Scientist: The surface our nanobody covers, on a YkgJ family cysteine cluster protein from Desulfurella, combines a glycine-rich loop with helical patches bearing hydrophobic and polar side chains.

The target is: MCKKHLDFSYSFDDSYCKICKGYCCRGDGYVFLTQSDIEDIAAYLNLEKEQFLQTYTGKFYDKVTLANIKVNGEYTCCFLDKEGLCEIYPKRPIQCRTFPFWESMKNFSLEDLNQLCPAILKK

The starting nanobody is: QVQLVESGGGLVQAGGSLRLSCAASGYTRFIIRMGWYRQAPGKERELVAGIYRRNGNTYYADSVKGRFTISRDNAKNTVYLQMNSLKPEDTAVYYCAALSVGYEPYDYWGQGTQVTVSS

Backbone model:
């Protein structure tokens, strides 16, 4: 499905995600969680909030982030499965739900953006 | 939160070779390309070579095409610059750079390594 955003010069076709096998979730990095993200994901996993935080998150200063785990020597989001799919896709954090339509990405070339995500297309 | 560590610079005679290395560590998820820039005294910093992380495509300044080769080792988050047929005009401080374009884009730079080519 091709998705568009009024304020962006490119579109996003999530059918490419089957091919890329979760590249945007690989490598060490942070996915910051809002309070709503914590509540929604915990409920989706049928966990109390505290159980979710203890099991699936860490801290970066005063911010809560999803945990990364080491798979074959590489850090990866804890919710990326072996098939390259997100285990919590329907309730994934707002940071992940708004990708690739981040204000910070507006001024980069399509070639640069395709290094992050092959699903980013010219309108 | 990305650190770039360069190595491999030094003094070499014209016609000789050197190999530069740059290892990236830290939060590398959104780095999309790495490369080398150089700056000779009294000149602006200029691109030498770069390599894209995902597809491995390379690009070079015209002045080094055919003499320099950039490569990378994905498992080590390291890029290399093989410099052959060196000329005195290649004398410069060589800087490793990495471009992040994710949630918070940022240009990361190494401290630089001196390459001196004597005639």
């Amino acid at each position: 499905m091709c998705k568009k955003h009024l304020d962006f010069s490119y579109s996003f076709d999530d059918s490419y995600c089957k091919i890329c096998k979760g590249y945007c979730c690989r490598g060490d990095g942070y996915v910051f969680l809002t309070q709503s993200d914590i509540e929604d994901i915990a409920a989706y996993l049928n966990l109390e909030k505290e159980q979710f935080l203890q099991t699936y998150t860490g801290k970066f200063y005063d911010k809560v982030t999803l945990a990364n785990i080491k798979v074959n020597g590489e850090y990866t989001c804890c919710f990326l499965d072996k098939e390259g799919l997100c285990e919590i896709y329907p309730k994934r954090p707002i940071q992940c739900r708004t990708f690739p339509f981040w204000e910070s990405m507006k001024n980069f070339s399509l070639e640069d953006l395709n290094q992050l995500c092959p699903a980013i297309l010219k309108k | 939160q990305v650190q770039l560590v360069e190595s491999g610079g030094g003094l070499v005679q014209a016609g000789g070779s050197l190999r530069l290395s740059c290892a990236a560590s830290g939060y590398t998820r959104f780095i999309i390309r790495m490369g080398w820039y150089r700056q000779a005294p009294g000149k602006e910093r200029e691109l030498v070579a770069g390599i894209y992380r995902r597809n491995g495509n390379t690009y070079y300044a015209d002045s080094v095409k055919g003499r320099f080769t950039i490569s990378r080792d994905n498992a080590k988050n390291t890029v290399y610059l093989q410099m052959n047929s060196l000329k005195p005009e290649d004398t410069a401080v060589y800087y490793c750079a990495a471009l992040s374009v994710g949630y918070e884009p940022y240009d990361y730079w190494g401290q630089g390594t001196q390459v001196t080519v004597s005639s």

Colleague: Numbering runs sequentially along each chain, without an antibody scheme. All structures and binding changes here are predicted rather than measured. Each round mutates the template, the best design so far.

Scientist: Binder Arg29, in CDR1, lies along the target's Cys25 to Gly29 stretch, hydrogen-bonding to its backbone and to Asn68. Does R29S weaken or strengthen the grip?

Colleague: It greatly weakens the predicted grip. No reliable pose emerges; serine is probably too short to span that loop.

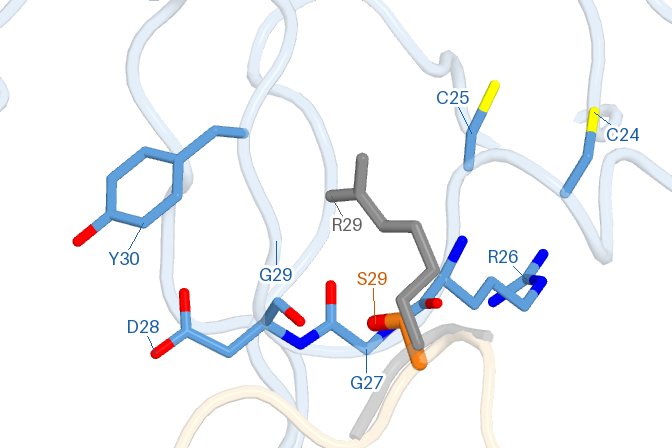
R29S overlaid on the earlier pose beside target Cys24 to Tyr30, with the old side chain gray, the new orange and target residues blue. Each close-up shows one of several predicted models, with close polar atoms joined by dashes; some don't hold up in repeat predictions, and the text doesn't count them.

Scientist: Binder Phe30 rests against target Trp102 and Leu116. Is F30S a stronger binder or a weaker one?

Colleague: Much weaker, as modelled. Its placement is uncertain, but serine presumably leaves that hydrophobic patch uncovered.

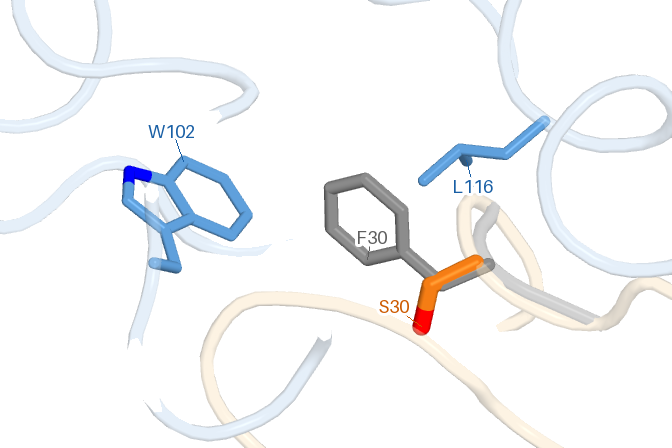
F30S beside target Trp102 and Leu116.

Scientist: In CDR3, Val101 touches target Phe108. Is V101K an improvement or a regression?

Colleague: A large predicted regression, without a dependable pose. A charge likely suits this greasy spot poorly.

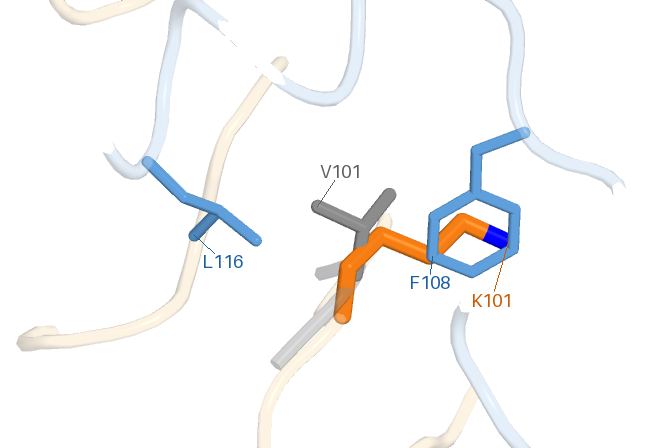
V101K beside target Phe108 and Leu116.

Scientist: Asn55, in CDR2, only grazes target Gln115. Does N55D gain or lose affinity?

Colleague: It gains predicted affinity and becomes the template. Asp55 hydrogen-bonds to Gln115, and binder Arg54 adds bonds to the target backbone at Asn114 and Gln115. The carboxylate may be a better acceptor while also steadying its neighbour.

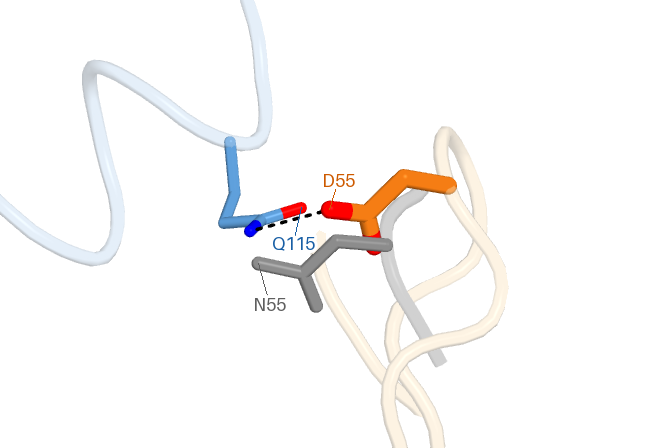
N55D beside target Gln115.

Scientist: On this template, Arg29 also touches target Cys24. Your verdict on R29S here: tighter, looser or the same?

Colleague: Far looser, by prediction, again with no trustworthy pose. Asp55 apparently cannot make up for the arginine's loop contacts.

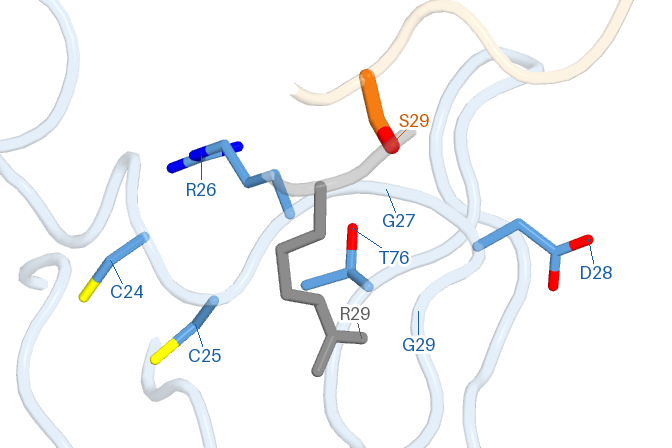
R29S beside target Cys24 to Gly29 and Thr76.

Scientist: Binder Thr28 bonds to target Asp28's backbone through both its own backbone and its hydroxyl. Does T28S strengthen or weaken the hold?

Colleague: The computed hold weakens sharply. Ser28 scarcely reaches Asp28, the pose shifts, and binder Tyr27 and Leu99 lose their packing against target Tyr30 and Phe108, respectively. Threonine's methyl group may keep this stretch aligned.

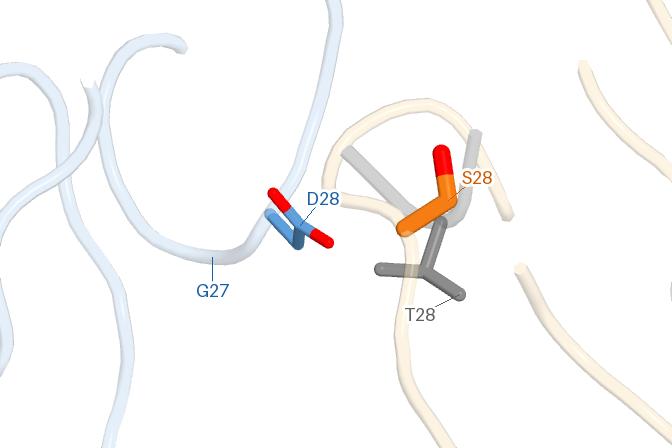
T28S beside target Gly27 and Asp28.

Scientist: Tyr27, in CDR1, lies against target Gly29 and Tyr30. Which describes Y27N, stronger or weaker?

Colleague: Weaker, in the prediction. Asn27 keeps only Tyr30, and binder Arg29 loses packing against target Gly27. The broad ring probably covers this loop better than a small amide.

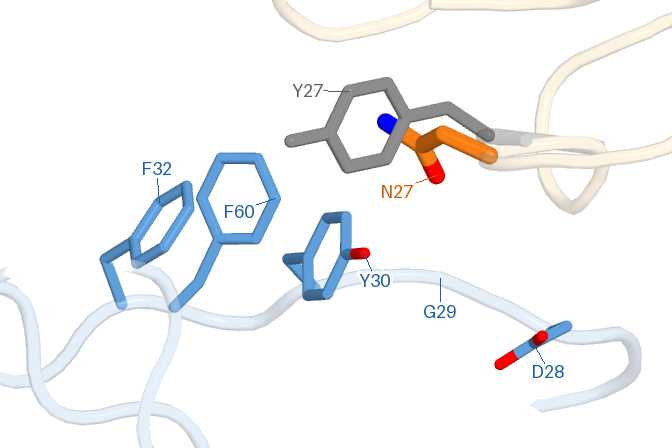
Y27N beside target Asp28, Gly29, Tyr30, Phe32 and Phe60.

Scientist: Besides its backbone bonds, Arg54 in CDR2 contacts target Tyr23, Gln115 and Pro118. Is R54P a step forward or back?

Colleague: A long step back for predicted binding. Pro54 touches Tyr23 and Gln115, with a backbone bond to Tyr23, but loses the arginine's other contacts. Binder Tyr52 and Asp55 also lose hydrogen bonds, suggesting that proline disturbs the surrounding loop.

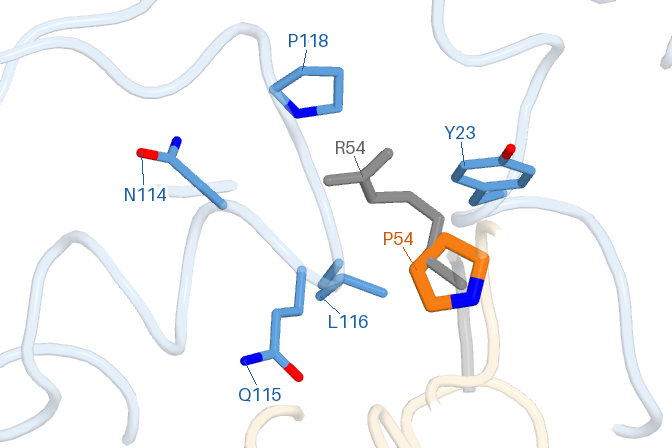
R54P beside target Tyr23, Asn114, Gln115 and Pro118.

Scientist: Back at Thr28, paired with target Asp28's backbone, tell me whether T28R gains or loses affinity.

Colleague: It is expected to lose a great deal. Arg28 keeps the backbone pairing and reaches target Tyr75, but the hydroxyl bond goes, and binder Arg29 loses packing against target Arg26 and Gly27. Taken with serine, this suggests the position needs both threonine's hydroxyl and its branching.

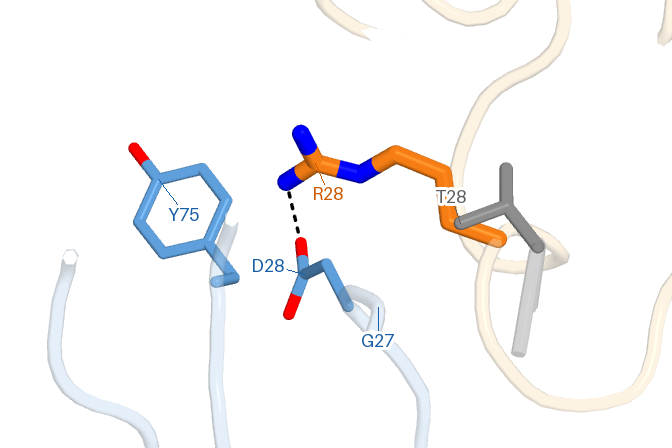
T28R beside target Gly27, Asp28 and Tyr75.

Scientist: Binder Asp55 hydrogen-bonds to target Gln115. Is D55S tighter, looser or the same?

Colleague: Looser, as computed. Ser55 bonds to Gln115 through both side chain and backbone, so the contacts don't explain the loss. Since aspartate also beats asparagine, its charge may matter.

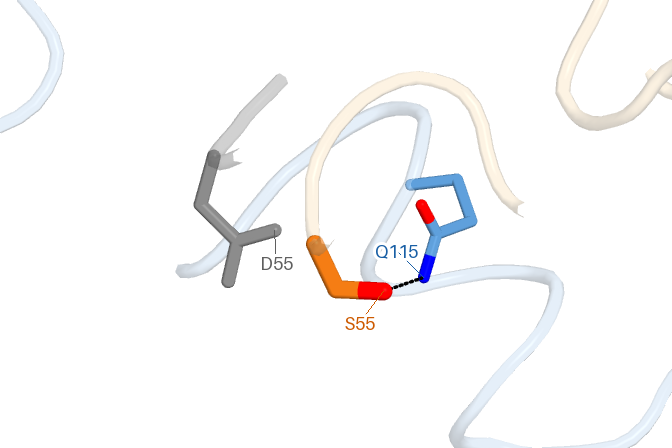
D55S beside target Gln115.

Scientist: Gly102, in CDR3, just brushes target Ser104. Does G102L weaken or strengthen the grip?

Colleague: It strengthens the modelled grip, and the mutation joins N55D in the template. Leu102 settles against target Trp102, probably burying hydrophobic surface that glycine cannot. CDR1 gains too: Phe30 reaches target Cys24, while Tyr27 and Ile31 hydrogen-bond to target Tyr30 and Tyr23, respectively.

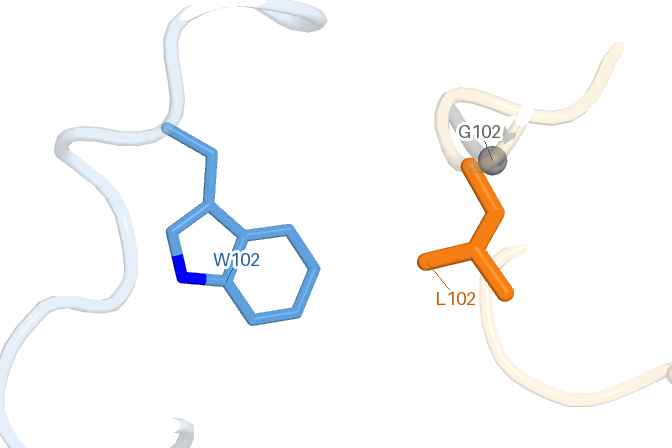
G102L beside target Trp102.

Scientist: Pro105, also in CDR3, has no consistent target contact in this template. Does P105L make a stronger binder or a weaker one?

Colleague: A far weaker one is predicted. Leu105 reaches target Ser104 and Phe108, yet those new hydrogen bonds from binder Tyr27 and Ile31 disappear. Proline's rigidity may be worth more than the added contact.

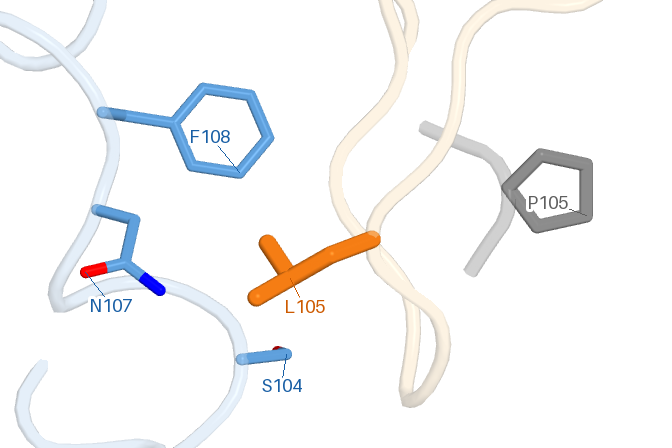
P105L, with the old binder overlaid on the new pose, beside target Ser104, Asn107 and Phe108.

Scientist: Binder Phe30 now sits among target Cys24, Phe99, Trp102 and Leu116. Is F30S an improvement or a regression here?

Colleague: A severe regression in computed binding. Ser30 retains only a glancing contact with Leu116, and binder Tyr106 lets go of target Ser104. Removing the ring likely leaves a hydrophobic pocket empty.

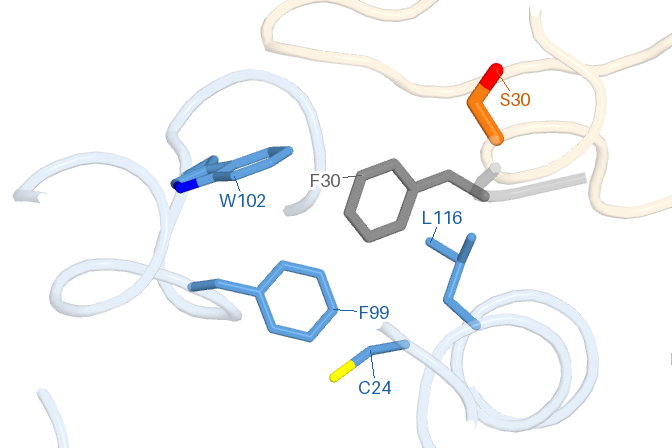
F30S beside target Cys24, Phe99, Trp102 and Leu116.

Scientist: Binder Val101 now nestles against target Met105, Phe108 and Leu116, its backbone bonded to Ser104. Does V101K gain or lose affinity?

Colleague: Predicted affinity falls steeply. Lys101 touches the same three residues and bonds to Ser104's backbone, so the local contacts alone don't explain it. Burying a charge is the likely cost.

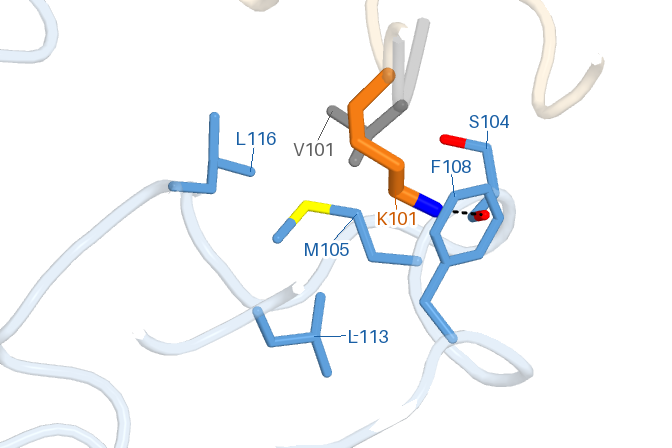
V101K beside target Ser104, Met105, Phe108 and Leu116.

Scientist: Binder Arg29 still lines the glycine-rich loop, bonding to target Cys25, Gly27, Asp28 and Asn68. Your verdict on R29S with Leu102 present?

Colleague: Far looser by prediction, with no convincing pose. On all three templates, the arginine's reach and hydrogen bonds seem to anchor CDR1.

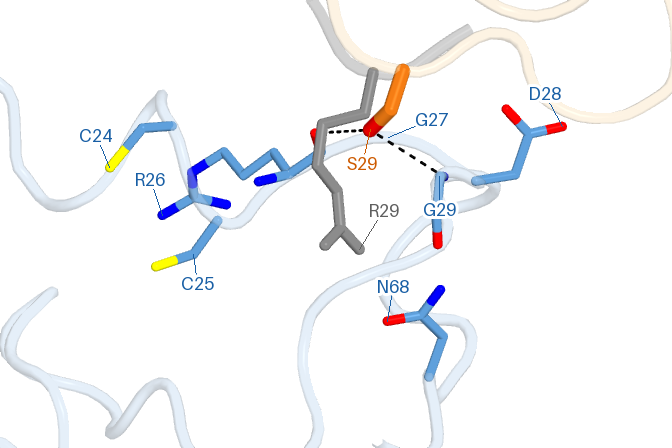
R29S beside target Cys24 to Gly29 and Asn68.

Scientist: Which design comes out best overall?

Colleague: N55D/G102L, predicted to bind far better than the start, with moderate confidence in its modelled interface.

Its sequence is: QVQLVESGGGLVQAGGSLRLSCAASGYTRFIIRMGWYRQAPGKERELVAGIYRRDGNTYYADSVKGRFTISRDNAKNTVYLQMNSLKPEDTAVYYCAALSVLYEPYDYWGQGTQVTVSS

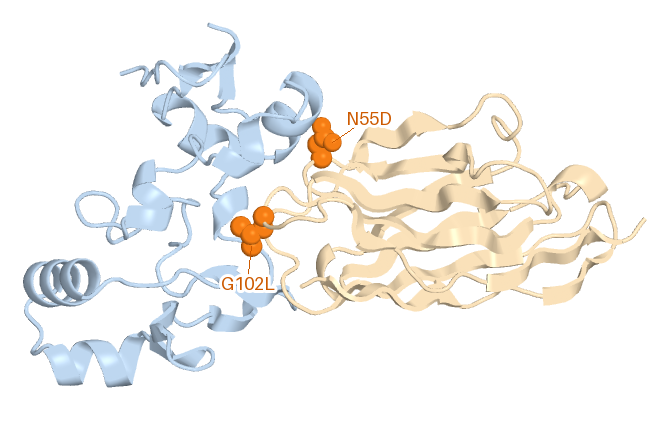
The final complex, target pale blue and binder pale orange, with the N55D/G102L side chains as orange spheres.

Scientist: So what does this target want from a binder?

Colleague: In CDR1, the predictions favor aromatic Tyr27, branched, hydroxyl-bearing Thr28 and long, hydrogen-bonding Arg29 along the glycine-rich loop. They favor hydrophobic Phe30, Val101 and Leu102 over the patch around target Trp102, Phe108 and Leu116, with Pro105 perhaps holding CDR3 in shape. In CDR2, they prefer Arg54 and acidic Asp55 beside target Gln115. Binder Arg33 and Arg53 form salt bridges with target Asp112 and Glu74, respectively, though no round tests them.

They argue against shrinking the CDR1 anchors, putting arginine at 28, placing a charge at 101, introducing proline at 54 or swapping it for leucine at 105, even when the replacement makes new contacts.